Designing a nanobody against a bacterial TfoX C-terminal domain-containing protein

Target sequence: MELTDLPNIGPKLAENLCRVGVTTPEQLRELGAQESFLRIRAQVDPTACFHQLTALAGAEDGIPKKALSQEKKAALRTFFDSL

Starting nanobody sequence: EVQLVESGGGLVQAGDSLRLSCTASGRTGVYFAMAWFRQAPGKEREFVSVILRFRGSTDYADSVRGRFSISADSAKNTVYLQMNSLKPEDTAVYYCAVGASARLDLLRRPENLDHWGQGTQVTVSS

Co-folded model of the target and the binder:
Amino acid sequence: MELTDLPNIGPKLAENLCRVGVTTPEQLRELGAQESFLRIRAQVDPTACFHQLTALAGAEDGIPKKALSQEKKAALRTFFDSL
Amino acid sequence: EVQLVESGGGLVQAGDSLRLSCTASGRTGVYFAMAWFRQAPGKEREFVSVILRFRGSTDYADSVRGRFSISADSAKNTVYLQMNSLKPEDTAVYYCAVGASARLDLLRRPENLDHWGQGTQVTVSS
């Protein structure tokens, strides 16, 4: 199963994940969306925005990012704003 | 939807060790941190330790540094608090909590934690 088979993961985000050592859906789930996002922002794309974080969180859960609950979105906002 | 269940509390003697566990039910991936707080009778809830689950960064209250160790098993959604060289002053109800912030300094404050367990009693007799 490829990263691009996950929801919200297009070719560019899949490339960025691969550049930080996350090459499979299983690796994304093990590392988690927040840590994957931090690595992308630090090593690949310092402009990575909140929407990219929600894309990763949705992909980890196997759902479209729009389907994330308001509680989950609020927690991700708190995480993002604390950076 | 997130529930936290602490276990491992009990009555021990000064100098003993005890290991607390906290298991989160539900999908907890959005909560980057797990923390332990404690509350002794007549006192406010005080910070004990925190870990950034997937990053592994930790912090400790000065009163427990060197004696307590926090660790996480992300596969089991579980955090542990290994408590060594226990003192009567460590007697308290210990609470597990989760928080969304990535900042260890903010996670020392109870108002920045999002969900709390019901607590487990630790009693250290002399």

The site on this TfoX domain protein is mostly helical. Target residues Leu38, Ala75 and Phe79 offer nonpolar surface, among the polar Gln34, Glu35, Glu71, Lys72 and Ser82. The nanobody meets it with all three binding loops: CDR1, CDR2 and CDR3. Numbering is sequential along each chain and follows no antibody scheme.

Structures and outcomes alike are computed rather than measured, with each mutation's effect inferred from a predicted interface. Each candidate is built on and compared with the reference, the best design so far, and its mutations are dropped unless it becomes the new reference.

1. What happens on changing the binder's tyrosine 31 to lysine in CDR1 and arginine 55 to tryptophan in CDR2? Result: The candidate is a far poorer predicted binder. In the reference, Tyr31 hydrogen-bonds to target Glu71, and Arg55 forms a salt bridge with target Glu35. Tryptophan cannot supply that charge, but the candidate cannot be placed reliably, and either mutation could be responsible.

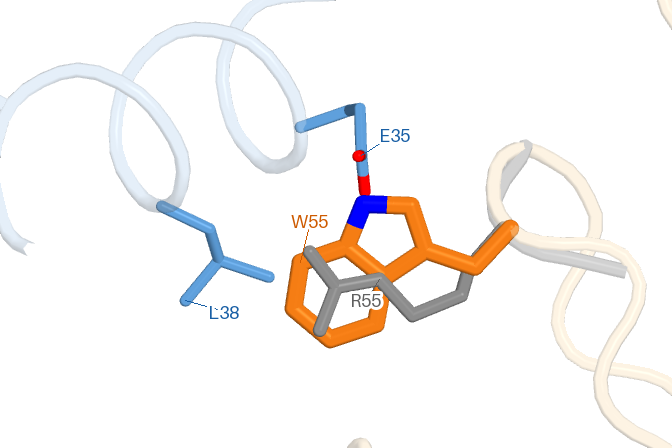
Arginine 55 to tryptophan, overlaid on the reference pose near target Glu35 and Leu38, with the old side chain gray, the new one orange and target residues blue. In every panel, a dashed line is a polar contact in that particular model; the discussion ignores those that don't recur across predictions.

2. How does tyrosine 31 to leucine fare with alanine 100 to valine in CDR3? Result: The pair is predicted to diminish binding. No dependable pose emerges. Leucine lacks the hydroxyl that reaches target Glu71, and valine may crowd the spot where Ala100 rests against target Ala75 and Thr78.

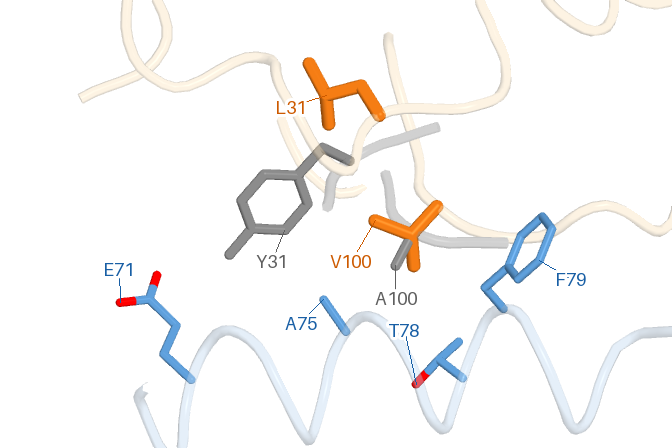
Tyrosine 31 to leucine and alanine 100 to valine, with target Glu71, Ala75 and Thr78.

3. What about valine 30 to leucine in CDR1 and serine 101 to asparagine in CDR3? Result: This candidate is predicted to bind more weakly. Leu30 keeps the backbone hydrogen bond to target Gln34 but trades contact with target Leu76 for Glu71, while Asn101 stays peripheral. Binder Tyr31 and His115 both lose their hydrogen bonds to Glu71, suggesting that the added bulk shifts the loops.

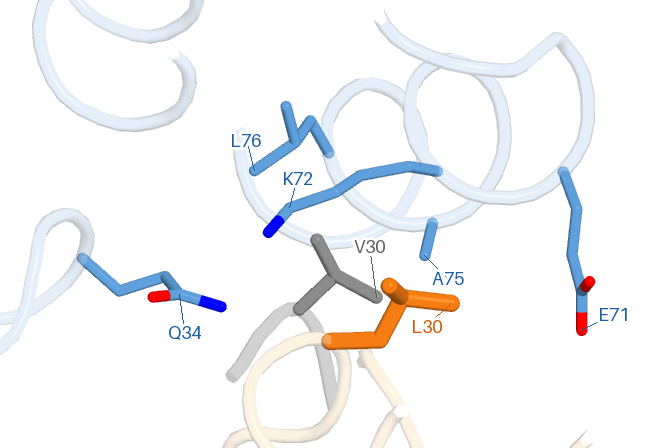
Valine 30 to leucine, with target Gln34, Glu71, Lys72 and Leu76.

4. What follows from valine 30 to proline and tyrosine 31 to glutamate? Result: Predicted binding is greatly diminished. The pose is uncertain, so only general chemistry offers reasons. Proline may distort the backbone that bonds to target Gln34, and glutamate would bring a like charge toward target Glu71.

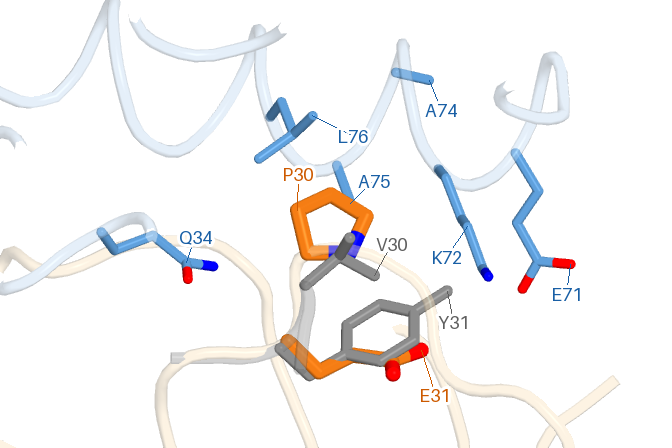
Valine 30 to proline and tyrosine 31 to glutamate, overlaid on the reference pose near target Gln34 and Glu71.

5. What does arginine 103 to tyrosine do in CDR3? Result: It makes a much poorer predicted binder. Arg103 lies against target Ser82, whereas the tyrosine version finds no convincing placement. That modest contact does not explain so large a loss.

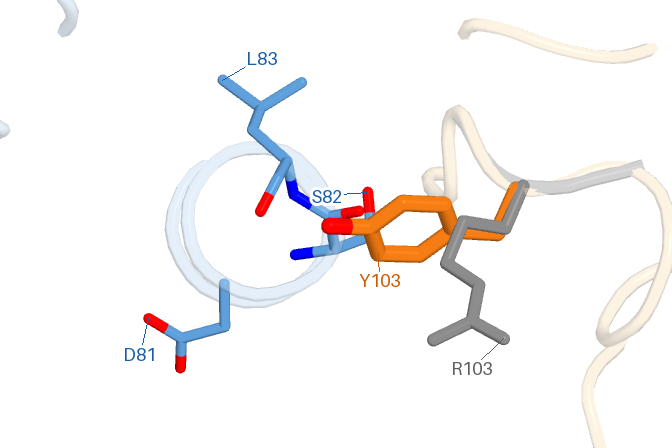
Arginine 103 to tyrosine, overlaid on the reference pose near target Asp81, Ser82 and Leu83.

6. How does serine 101 to alanine compare? Result: It is predicted to boost binding and is carried forward in the new reference. Ser101 only grazes target Thr78 and Ser82, and alanine adds a light touch on target Phe79. A small nonpolar group may suit this spot better than a hydroxyl, though the contacts change little.

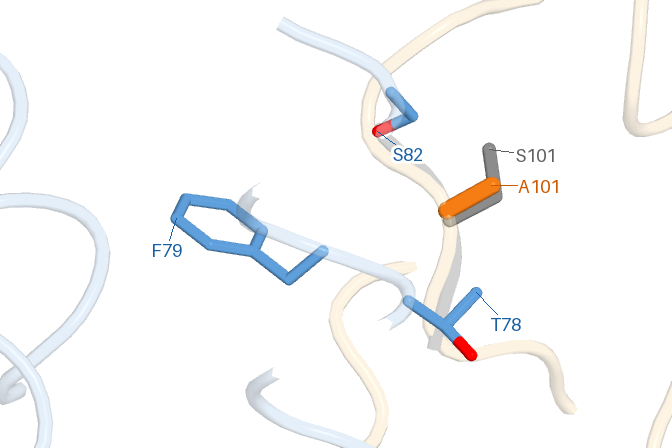
Serine 101 to alanine, with target Thr78, Phe79 and Ser82.

7. In CDR2, what comes of phenylalanine 54 to asparagine and arginine 55 to glutamine? Result: The candidate is a poorer predicted binder. Asn54 gains a hydrogen bond to the backbone of target Leu31, but Gln55 gives up the salt bridge to target Glu35 and the contact with target Leu38. The reference's salt bridge from binder Arg27 to target Asp61 also goes. These losses probably outweigh the new bond.

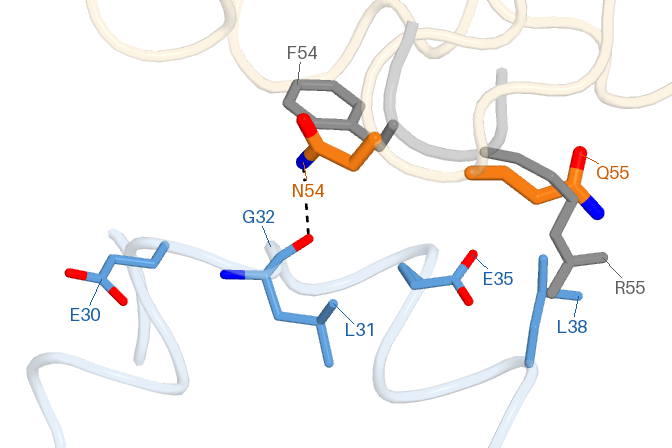
Phenylalanine 54 to asparagine and arginine 55 to glutamine, with target Leu31, Glu35 and Leu38.

8. What about phenylalanine 54 to isoleucine? Result: This candidate is predicted to bind more tightly and becomes the reference. The phenyl ring only brushes target Leu31 and Glu35, whereas isoleucine settles against Glu35. Its compact, branched shape may fit better along the glutamate's carbon chain.

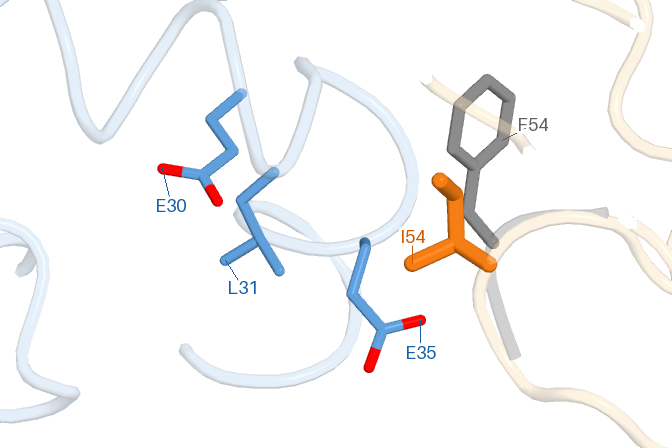
Phenylalanine 54 to isoleucine, with target Glu30, Leu31 and Glu35.

9. How do arginine 55 to methionine and arginine 103 to glutamine fare? Result: They are predicted to diminish binding sharply. Met55 forms no salt bridge and scarcely reaches target Glu35 or Leu38, while Gln103 has only a faint contact with target Ser82. Both replacements are shorter and neutral, so lost reach and lost charge may each matter.

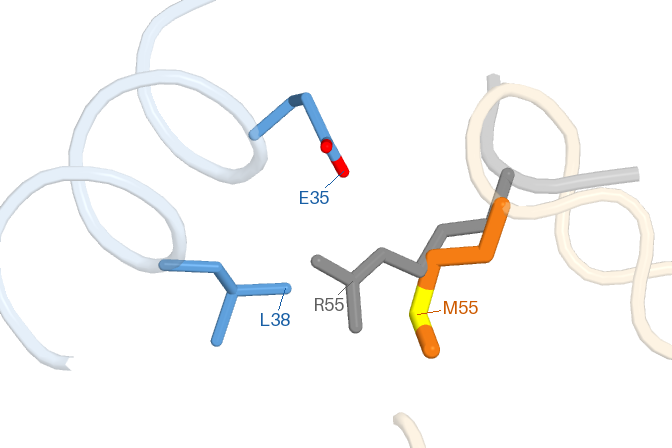
Arginine 55 to methionine, with target Glu35 and Leu38.

10. In CDR1, what follows from valine 30 to threonine and phenylalanine 32 to histidine? Result: Weaker binding is predicted. Thr30 retains target Lys72 but loses Ala75, Leu76 and the backbone bond to Gln34. Where Phe32 spans target Gln34, Leu38 and Phe79, histidine holds only Phe79. Binder Ile54 and Arg55 lose packing too, although Ala102 picks up target Leu83. The more polar pair seems less suited to this largely nonpolar patch.

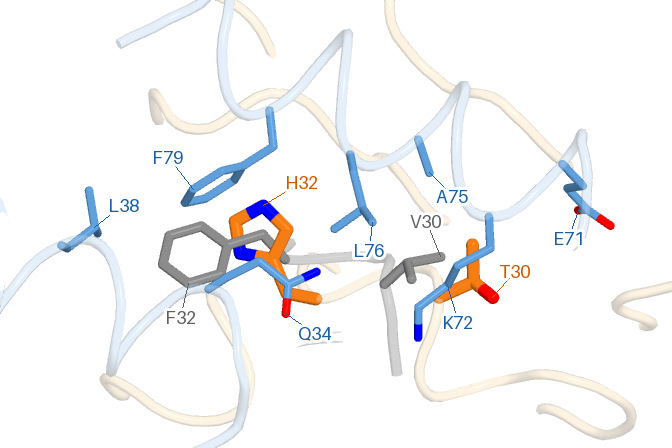
Valine 30 to threonine and phenylalanine 32 to histidine, with target Gln34, Leu38, Lys72 and Phe79.

11. What does phenylalanine 32 to tryptophan do? Result: It gives a poorer predicted binder. Tryptophan keeps phenylalanine's partners and adds target Glu35, while binder Ala102 gains target Leu83. The contacts alone do not explain the decline; perhaps the larger ring fits with some strain.

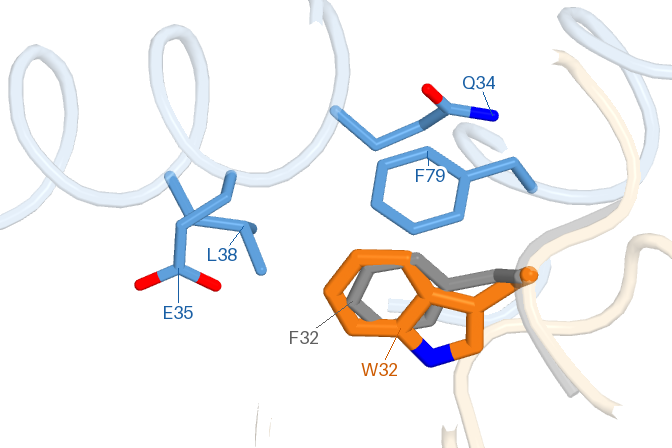
Phenylalanine 32 to tryptophan, with target Gln34, Glu35, Leu38 and Phe79.

12. How does phenylalanine 32 to isoleucine fare with isoleucine 54 to threonine? Result: The candidate is predicted to bind far more weakly. Ile32 still meets target Gln34 and Phe79 but no longer Leu38, and Thr54 stays against target Glu35. Losing the ring's reach is a plausible cause, though threonine's polarity may contribute.

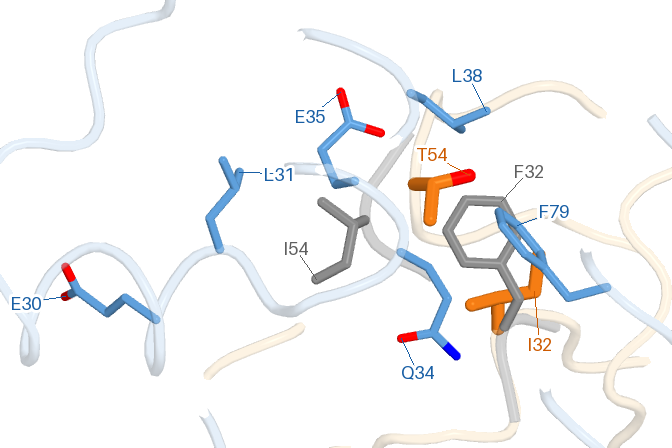
Phenylalanine 32 to isoleucine and isoleucine 54 to threonine, with target Gln34, Glu35, Leu38 and Phe79.

13. What about valine 30 to isoleucine? Result: Predicted binding is about the same, and the reference stands. Ile30 keeps the backbone bond to target Gln34 and the contact with Lys72, but loses target Ala75 and Leu76. Those last contacts therefore appear dispensable at this position.

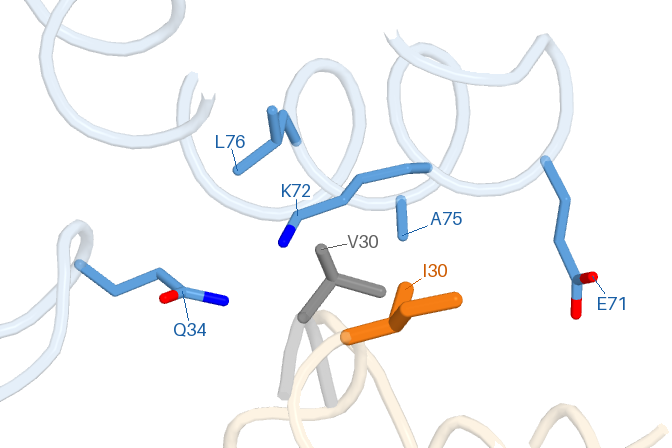
Valine 30 to isoleucine, with target Gln34, Lys72, Ala75 and Leu76.

14. What comes of valine 30 to alanine together with histidine 115 to tyrosine in CDR3? Result: This is a better predicted binder, and both mutations enter the reference. Ala30 preserves the bond to target Gln34 and the contact with Lys72, while Tyr115 hydrogen-bonds to target Glu71 as histidine does. Less bulk at 30 or better bond geometry at 115 could account for the gain, but the two cannot be separated.

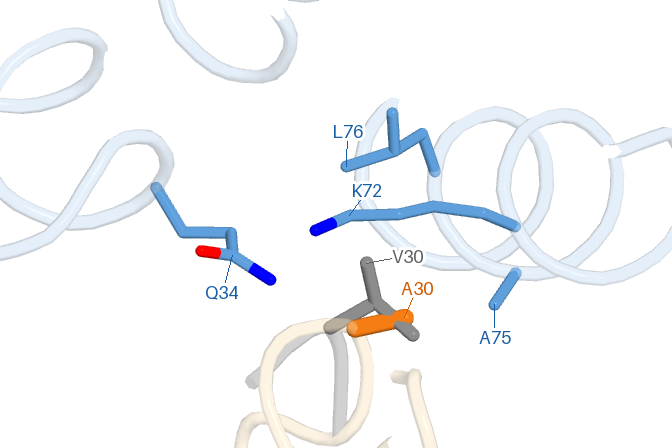
Valine 30 to alanine, with target Gln34, Lys72, Ala75 and Leu76.

15. In CDR1, how do arginine 27 to tyrosine and phenylalanine 32 to methionine compare? Result: Together they are predicted to diminish binding greatly. Arg27 merely skims target Ser69, whereas Tyr27 lies against target Lys72 and hydrogen-bonds to it. Met32, however, keeps only target Phe79, and losing Gln34 and Leu38 likely costs more than the tyrosine offers.

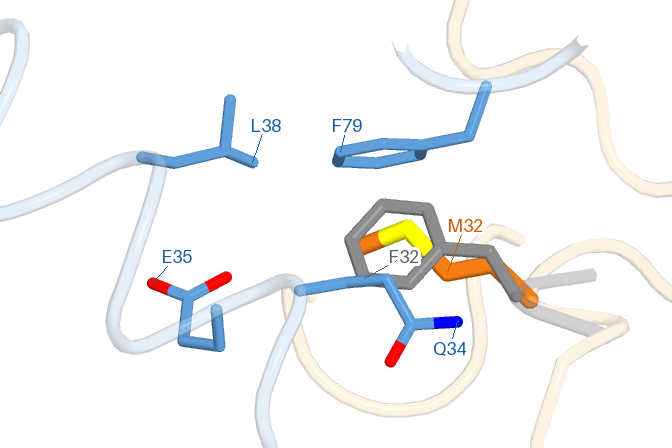
Phenylalanine 32 to methionine, with target Gln34, Leu38 and Phe79.

16. What does phenylalanine 32 to serine do? Result: Much weaker binding is predicted. The ring's packing against target Gln34, Leu38 and Phe79 shrinks to a glancing contact with Phe79. With no accompanying mutation, this points to the ring as a central support of the interface.

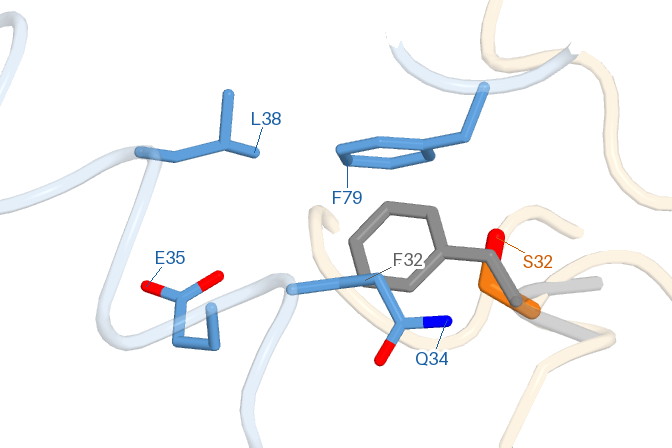
Phenylalanine 32 to serine, with target Gln34, Leu38 and Phe79.

17. What follows from alanine 30 to leucine with alanine 102 to arginine in CDR3? Result: The candidate is a far poorer predicted binder. In the reference, Ala30 sits against target Lys72, and Ala102 rests on target Phe79 with a backbone hydrogen bond to Ser82. Larger side chains may not fit these close approaches, but there is no reliable pose to confirm it.

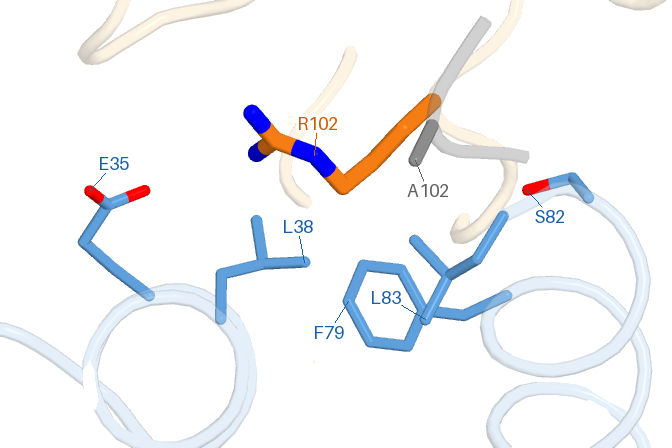
Alanine 102 to arginine, with target Leu38, Phe79, Ser82 and Leu83.

18. In CDR1, what about glycine 29 to asparagine and tyrosine 31 to lysine? Result: This candidate is predicted to bind much more weakly. Asn29 keeps glycine's backbone bond to target Gln34, adds another hydrogen bond to it and meets target Leu76. Lys31 makes no lasting contact, forfeiting tyrosine's hold on target Glu71 and Ala75. An opposite charge near Glu71 seems a poor substitute for the ring and its hydroxyl.

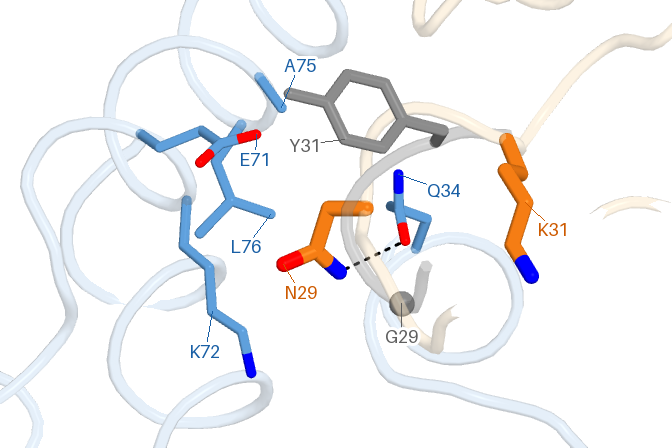
Glycine 29 to asparagine and tyrosine 31 to lysine, with target Gln34, Glu71, Ala75 and Leu76.

19. How do arginine 27 to serine and glycine 29 to asparagine fare? Result: They are predicted to boost binding, and both are kept. Ser27 remains marginal, brushing target Glu71. Asn29 retains the backbone bond to target Gln34, lies against target Glu60 and hydrogen-bonds to target Asp61 and Lys72. This polar network plausibly helps, though serine may share the credit. The outcome also suggests that Lys31 is the liability in candidate 18.

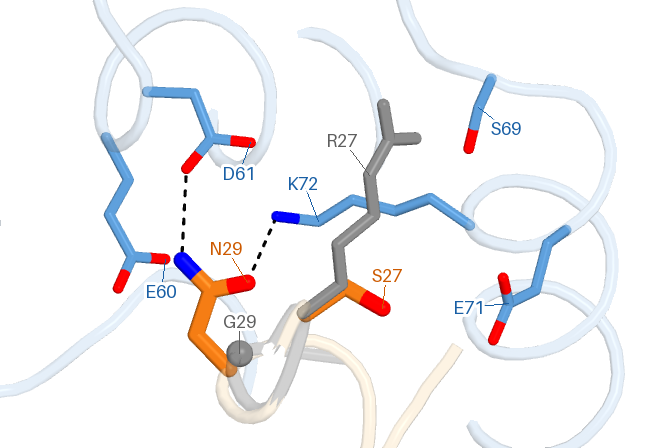
Arginine 27 to serine and glycine 29 to asparagine, with target Glu60, Asp61, Glu71 and Lys72.

Candidate 19 is the best overall, a far better predicted binder than the start, with a confidently modelled interface. Its accumulated changes are Ser27, Asn29, Ala30, Ile54, Ala101 and Tyr115.

Final nanobody sequence: EVQLVESGGGLVQAGDSLRLSCTASGSTNAYFAMAWFRQAPGKEREFVSVILRIRGSTDYADSVRGRFSISADSAKNTVYLQMNSLKPEDTAVYYCAVGAAARLDLLRRPENLDYWGQGTQVTVSS

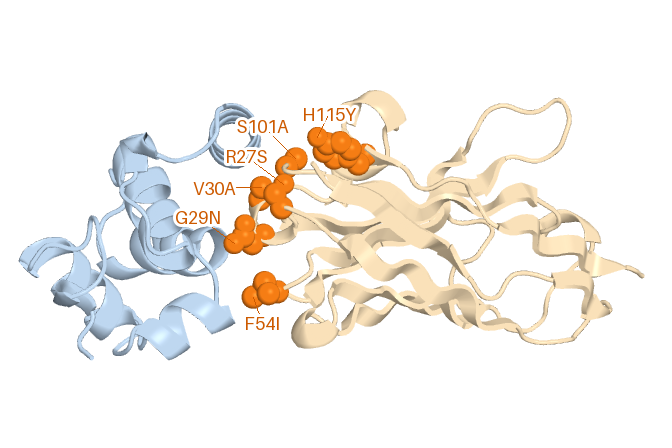
The whole final complex, with the target pale blue, the binder pale orange and side chains that differ from the start as orange spheres.

Against this target, the predictions favor two aromatic anchors in CDR1: phenylalanine at 32 to span target Gln34, Leu38 and Phe79, and tyrosine at 31 to cover target Ala75 and bond to Glu71. Beside them, the backbone at 29 and 30 holds target Gln34. Asparagine at 29 with serine at 27, and alanine at 30 with tyrosine at 115, are supported as pairs. In CDR2, the predictions favor a branched nonpolar residue at 54 and arginine at 55, both against target Glu35. In CDR3, they favor small alanines at 100 to 102 along the target helix bearing Phe79, followed by arginine at 103.

The clearest changes to avoid are shrinking or enlarging binder Phe32 and replacing Arg103 with tyrosine. Evidence from paired mutations also argues against replacing Tyr31, removing the charge at 55, placing leucine or proline at 30, and adding bulk at 100 to 102.